# A minibinder on the surface of a bacterial TNase-like protein

The surface we are looking at combines an exposed helix face, neighbouring strands and several loops, with charged side chains scattered among hydrophobic ones. It belongs to our target, a bacterial TNase-like domain-containing protein, and the binder covering it was 86 residues long.

The target: MLLLTAIVGLSACSHQTAPSGDGVIVSVADGDTVEVRINGHKEKVRLIGVDTPETVHPTKPVGCYGLEASAFTKHLLPPGTKVRLVRDAEARDYYNRLLAYVYRSSDSYFVNLELVRLGYGVPLNIEPNSAHRQEFVDAAFTAQQAQLGLWGACHG

The starting binder: MSPFKAPDVREFLRAEIDYLEAYIKYLETDGVSAEEIRRAIEEFEEEVRRFAEKHGVDIDEDLSPEEREKLEKLKKKLEELKKKVR

Predicted complex (target, then binder):
């Protein structure tokens, strides 16, 4: 008659599950971070593979091209936009944000990659989430060669 | 691709107003709290202020009369939603 403890443990584990698949944009926090409603829950989503300049950090200054990156992500993903979240090996970060590749459902636009390709962010590879690592590296090289976005605007 | 240059002030402000309009439509669905509405207004105003400081612009001078009227209507909608949840 001691199986009740196991049931409680299983309930606690379900709180750590990481949804993927179809979602709807709720808001854009900055260039690489959005809020998505998925499976009835609002989740903070950190875009895998890209690092955009900081805009909303409470103690860091606004980074060069950070407002431009934020505005571009808002343009791509206004509230109500349907998206598809695709996970990699690790589903959540230290702050419990979902880690995902974000595709716009209407046209399969790969938001994470295009931010790098157009010069709104740099590649950020954090193991084990490396499924598209070479794509991000190649996109960044092309953007740098063409002096796109931050590559043209943010030289010291 | 137009995004590889520093954005035009008017283009940025227009995009932020369009984003706010989309957000208000989302917030008009059930379950929106007064706190979420208040945060949305504050975040919009703060982001626009930071952009204006970075680029040396005056938001009130750079909005067209039509854009300013639209923004004021959207702000009033947000305040009405806040009152409904109090």
């Amino acid at each position: 008659m001691l199986l009740l403890t196991a049931i409680v443990g299983l309930s606690a584990c379900s709180h750590q599950t990481a949804p993927s698949g179809d979602g709807v944009i709720v808001s854009v926090a900055d260039g690489d971070t959005v809020e998505v409603r998925i499976n009835g829950h609002k989740e903070k989503v950190r875009l895998i593979g890209v690092d955009t300049p900081e805009t909303v950090h409470p103690t860091k200054p606004v980074g060069c091209y950070g407002l431009e990156a934020s505005a571009f992500t808002k343009h791509l993903l206004p509230p109500g936009t349907k998206v598809r979240l695709v996970r990699d090996a690790e589903a959540r970060d230290y702050y419990n944000r979902l880690l995902a590749y974000v595709y716009r459902s209407s046209d399969s636009y790969f938001v994470n990659l295009e931010l790098v390709r157009l010069g709104y962010g740099v590649p950020l590879n954090i193991e084990p989430n490396s499924a598209h690592r070479q794509e991000f590296v190649d996109a960044a090289f092309t953007a740098q060669q063409a002096q796109l976005g931050l590559w043209g605007a943010c030289h010291g | 691709m137009s995004p590889f240059k520093a954005p035009d002030v008017r283009e940025f402000l227009r995009a932020e107003i369009d984003y706010l309009e989309a957000y208000i439509k989302y917030l008009e669905t059930d379950g929106v709290s007064a706190e979420e509405i208040r945060r949305a207004i504050e975040e919009f105003e703060e982001e626009v202020r930071r952009f204006a400081e970075k680029h040396g612009v005056d938001i009130d001078e750079d909005l067209s009369p039509e854009e300013r009227e639209k923004l004021e209507k959207l702000k009033k909608k947000l305040e009405e939603l806040k009152k409904k949840v109090r």

Nothing here was measured: the structures were computed, and each change in binding reflects how a structure prediction model judged that variant's interface.

At the outset, the binder's first helix reached the target's Ala71, Lys74, Pro79 and strands, while its second helix met Thr55, Val62, Leu67, Glu68 and Lys74. This design served as the current lead, the one each variant was made from and compared with until another overtook it.

## The two helices and the N-terminal loop

We begin with E47Y and R50Q, which together gave a predicted loss. The binder's Glu47 had formed a salt bridge with target Lys74, while its Arg50 had hydrogen-bonded to the backbone of target Thr55 and rested on Val62. The variant could not be placed reliably, so its own contacts were unknown.

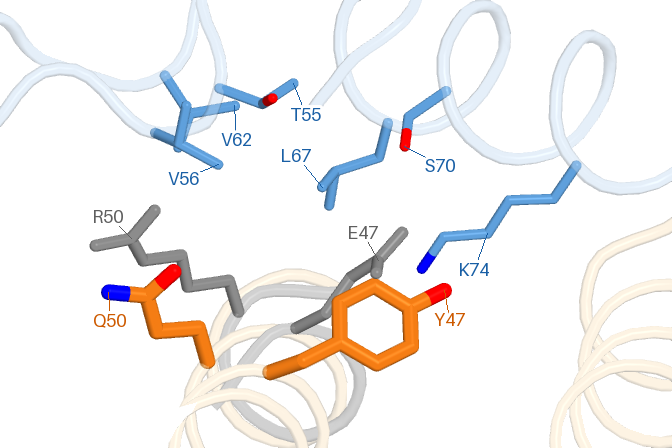
R50Q and E47Y laid onto the earlier pose near target Thr55, Val62 and Lys74, with old side chains gray, new ones orange and target residues blue. The close-ups each come from a single predicted structure, whose polar contacts are dashed; only those that persist from model to model count as bonds in the text.

A6G with F12W left predicted binding about level. The binder's Ala6 had grazed target Tyr65, and its Phe12 had rested on Ala71; neither new residue held a steady contact. Shifts elsewhere, including a salt bridge from binder Glu36 to target Arg37, may have compensated. The current lead stayed.

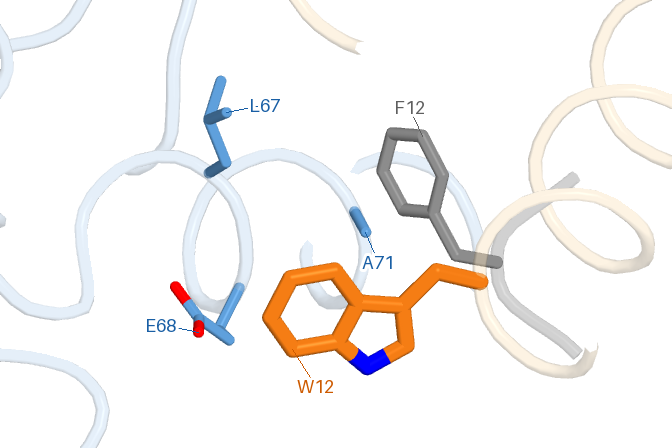
F12W beside target Leu67, Glu68 and Ala71.

Combining F4Y, Y19F and H55R brought a predicted loss. The binder's Phe4 had lain against target Leu148, and its His55 had brushed Glu68. Its Tyr19 had packed on target Val28, Lys74 and Pro79 and hydrogen-bonded to the Val28 backbone. Phenylalanine lacks the hydroxyl for such a bond, a possible cause, but no dependable pose emerged.

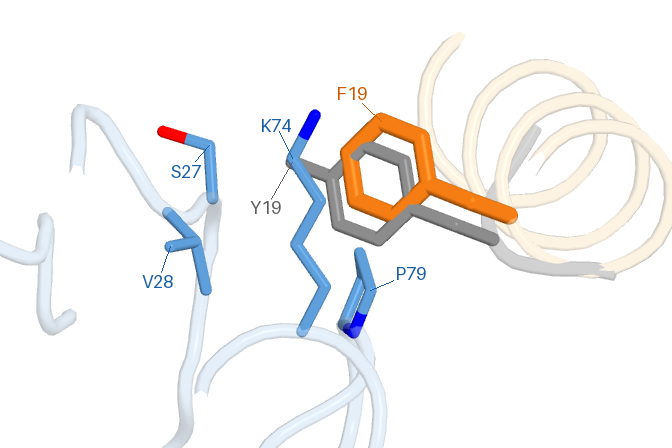
Y19F laid onto the earlier pose, with target Val28, Lys74 and Pro79.

Y19S with E47Y was also a predicted loss. Serine is too short to fill a tyrosine's space, and the binder again gave up its position 47 salt bridge to target Lys74. With the placement uncertain, either replacement could have been responsible.

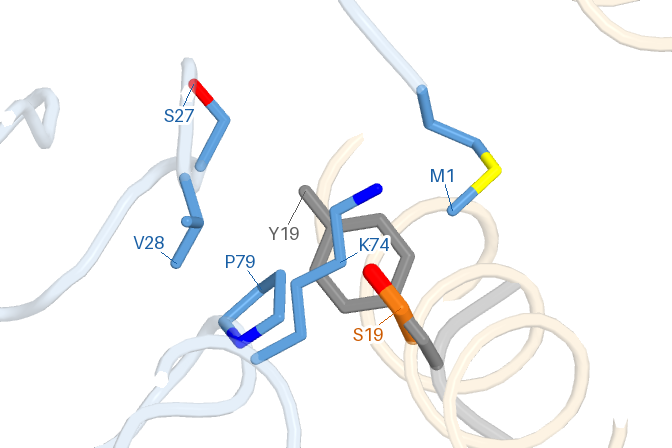
Y19S with target Ser27, Val28, Lys74 and Pro79.

## Around the target's Val62 loop and strands

R50L and K54I produced a large predicted gain. The binder gave up Arg50's hydrogen bond to target Thr55 and Lys54's salt bridge with Glu68. In exchange, Ile54 packed on target Val62, Leu50 lightly touched Val62 and Leu67, and binder His55 gained a hydrogen bond to target Glu68. This hydrophobic patch apparently suited nonpolar neighbours better than long charged ones. The variant became the current lead.

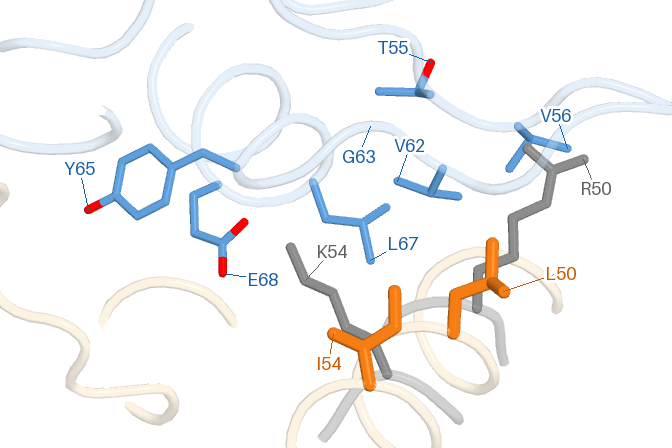
R50L and K54I near target Thr55, Val62, Leu67 and Glu68.

A large predicted loss followed from F12V, Y26W and E47G. In the current lead, binder Phe12 lay against target Glu68, Ala71 and Tyr120, Tyr26 against Val26, and Glu47 paired with Lys74. Valine shortens the reach, tryptophan adds bulk and glycine can destabilize a helix, but without a trustworthy pose none could be singled out.

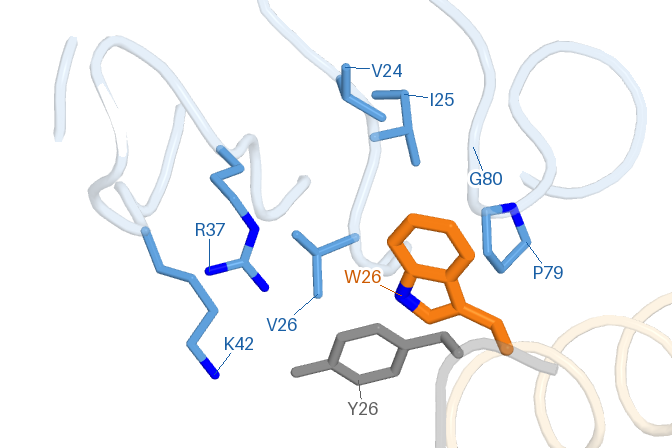
Y26W beside target Val26, Arg37 and Pro79.

For F4P with F51E, the predicted loss was large too, and the binder's position was unresolved. Its Phe4 had only skimmed target Tyr65, whereas its Phe51 had packed on Leu67. Putting a carboxylate against that leucine, near acidic Glu68, seems the likelier problem, although proline also constrains a loop.

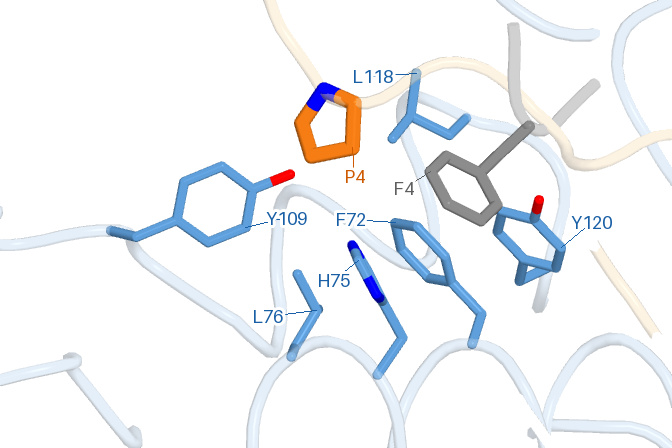
F4P laid onto the earlier pose, with target Phe72, His75 and Tyr120.

D30E, E46R and R86E delivered a predicted gain. None of the original residues had steadily engaged the target. Now binder Arg46 hydrogen-bonded to the backbone of target Thr55, recovering the partner Arg50 once had, and binder Glu30 just reached target Arg37. Binder Glu86 made no lasting contact. The hydrogen bond was a plausible contributor, and all three replacements entered the current lead.

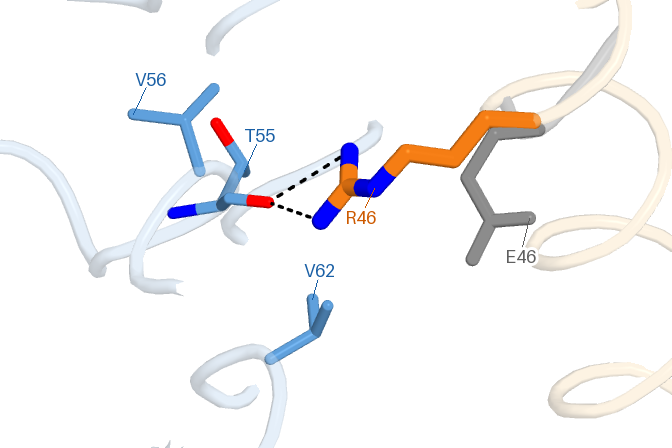
E46R with target Thr55, Val56 and Val62.

## The edge by the target's Arg37 and Lys42

Predicted binding hardly moved with M1L and E36Y. Binder position 1 had no regular partner before or after, and Tyr36 gave up Glu36's salt bridge to target Lys42 without finding another contact. That bridge therefore looked dispensable, though some packing also shifted elsewhere. The current lead was kept.

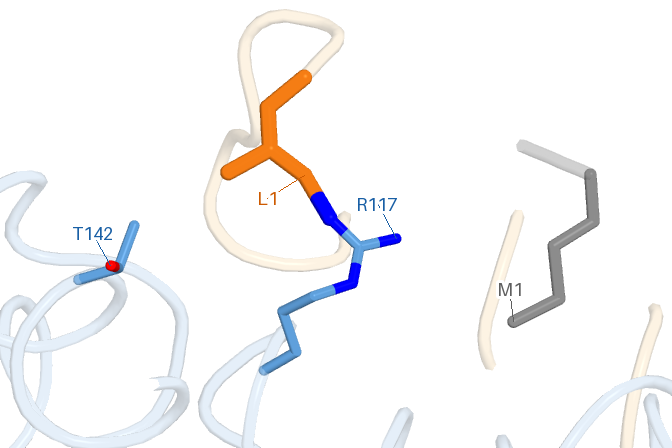
M1L with the old binder laid onto the new pose, near target Arg117 and Thr142.

Y23E, E30K and E36L came out as a large predicted loss. Binder Glu23 still met target Pro79, but without tyrosine's broad ring, and binder Lys30 put a positive charge close to target Arg37. Leu36 dropped the salt bridge to target Lys42. Since losing that bridge had just been tolerated, poorer packing and charge repulsion were the stronger suspects.

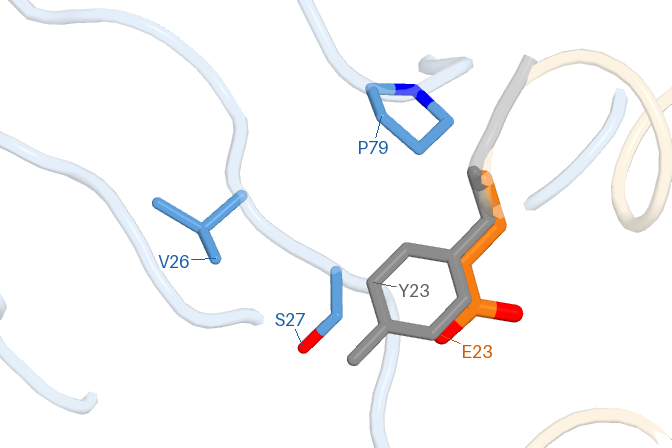
Y23E beside target Val26, Ser27 and Pro79.

## The target's helix face and Pro79 loop

With F12T and Y19M, the prediction was again a large loss. Two binder rings disappeared: Phe12 from target Glu68, Ala71 and Tyr120, and Tyr19 from Val28, Lys74, Pro78 and Pro79. No convincing pose was found, perhaps because neither replacement offers a flat face and methionine cannot reproduce tyrosine's hydrogen bond.

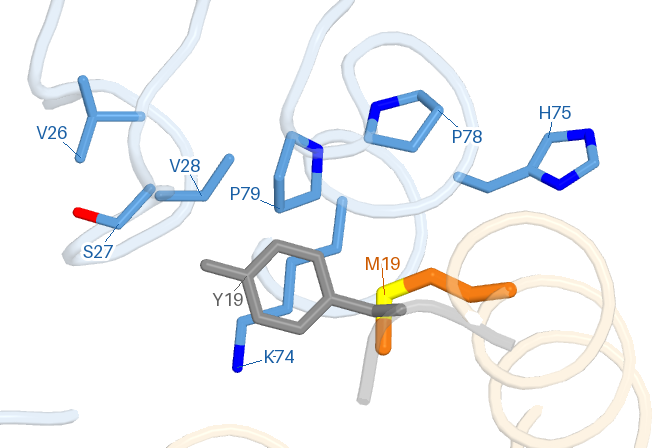
Y19M with target Val28, Lys74, Pro78 and Pro79.

Y26F plus E47F earned a predicted gain. Binder Phe26 kept the tyrosine's contact with target Val26 and added Pro79 and Gly80. Binder Phe47 traded the Lys74 salt bridge for packing on target Leu67 and Ala71, while binder Phe4 settled against target Phe72 and His75. Broader hydrophobic contact probably helped. Tyrosine at 47 had appeared in two losses, but with different companions and in the starting design. This variant took over as the current lead.

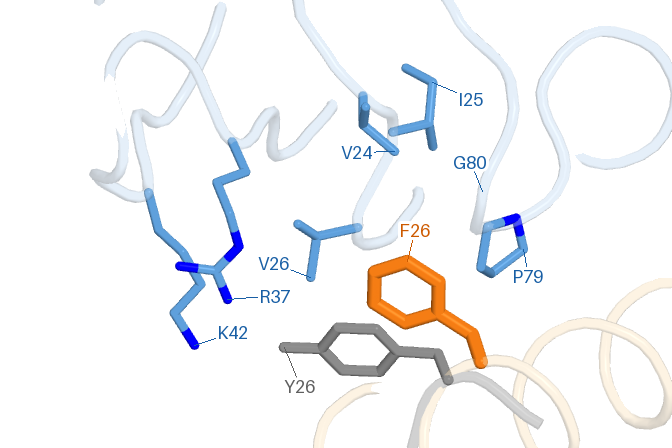
Y26F among target Val26, Pro79 and Gly80.

D8T with F47D registered a predicted loss. Binder position 8 remained without a steady partner. Asp47 restored a salt bridge to target Lys74 and still touched Leu67, but lost Ala71. The pose shifted, and binder Phe4 left target Phe72 and His75. The ion pair apparently could not make up for the ring.

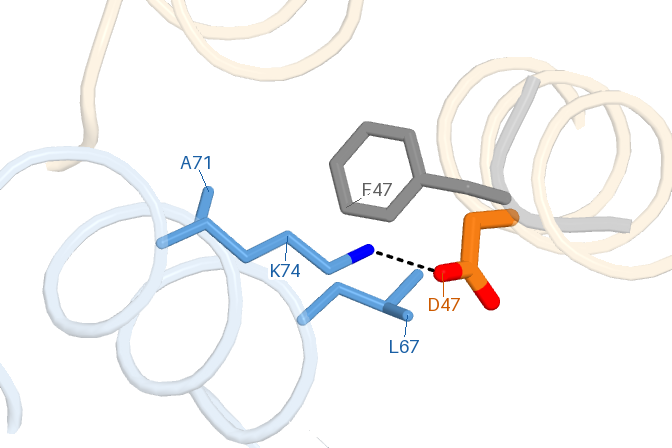
F47D beside target Leu67, Ala71 and Lys74.

## The margins of the interface

R39E and S64T led to a predicted loss. Neither binder position held a target contact before or after, and although binder Tyr19 slipped off target Pro78, the contacts did not really explain the result.

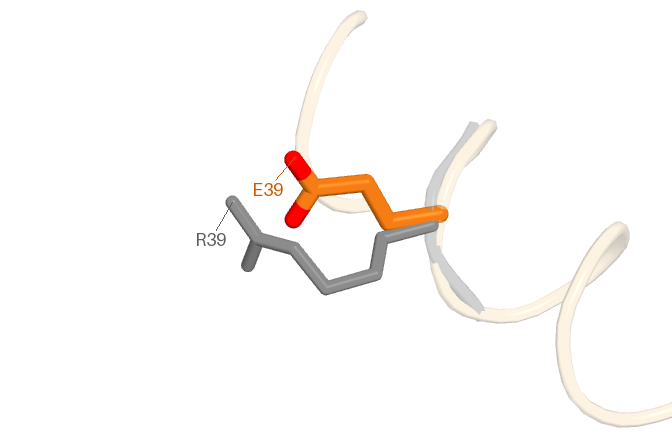
R39E, with no target residue close enough to be drawn.

F4W with A15Y made little predicted difference. Binder Tyr15 extended the alanine's contact with target Ala71 to Phe72 and His75, while binder position 4 left those same two residues for Leu148. One ring seemed simply to substitute for another, and the current lead stood.

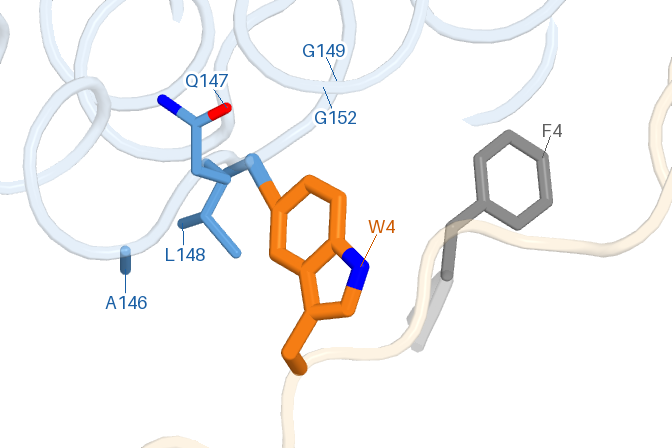
F4W with the old binder laid onto the new pose, near target Gln147, Leu148 and Gly149.

## What this surface asks of a binder

The best design overall carried Y26F, D30E, E46R, E47F, R50L, K54I and R86E. It had a confidently modelled interface and a large predicted gain over the start, although its real binding remains unknown.

Its sequence: MSPFKAPDVREFLRAEIDYLEAYIKFLETEGVSAEEIRRAIEEFERFVRLFAEIHGVDIDEDLSPEEREKLEKLKKKLEELKKKVE

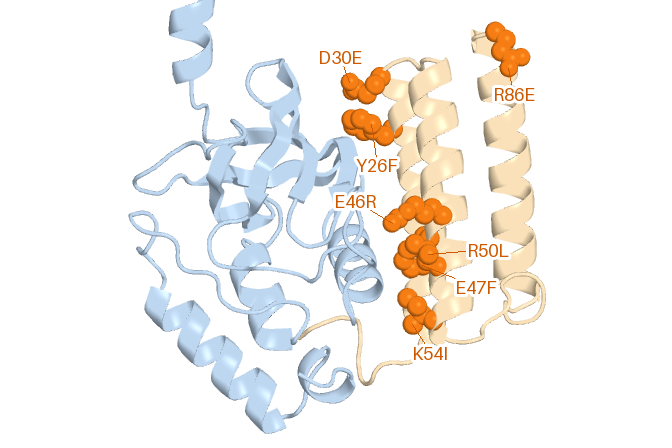
The final complex, with the target pale blue, the binder pale orange and side chains that differ from the start as orange spheres.

Because replacements always came in groups, the lessons for single positions are inferences. The predictions favor aromatic packing: binder Phe12, Phe47 and Phe51 along the target helix around Leu67, Glu68 and Ala71, a ring from position 4 or 15 against target Phe72 and His75, and binder Tyr19, Tyr23 and Phe26 around target Pro79. Nonpolar side chains were favored at binder positions 50 and 54, though neither was a main contact in the final model.

The favored polar links were binder Tyr19 to the target's Val28 backbone, Arg46 to its Thr55 backbone, Glu16 to its Lys74 and His55 to its Glu68. The predictions argue against replacing binder Tyr19, shrinking Phe12, putting acids at binder positions 23, 47 or 51, and bringing a positive charge up to target Arg37.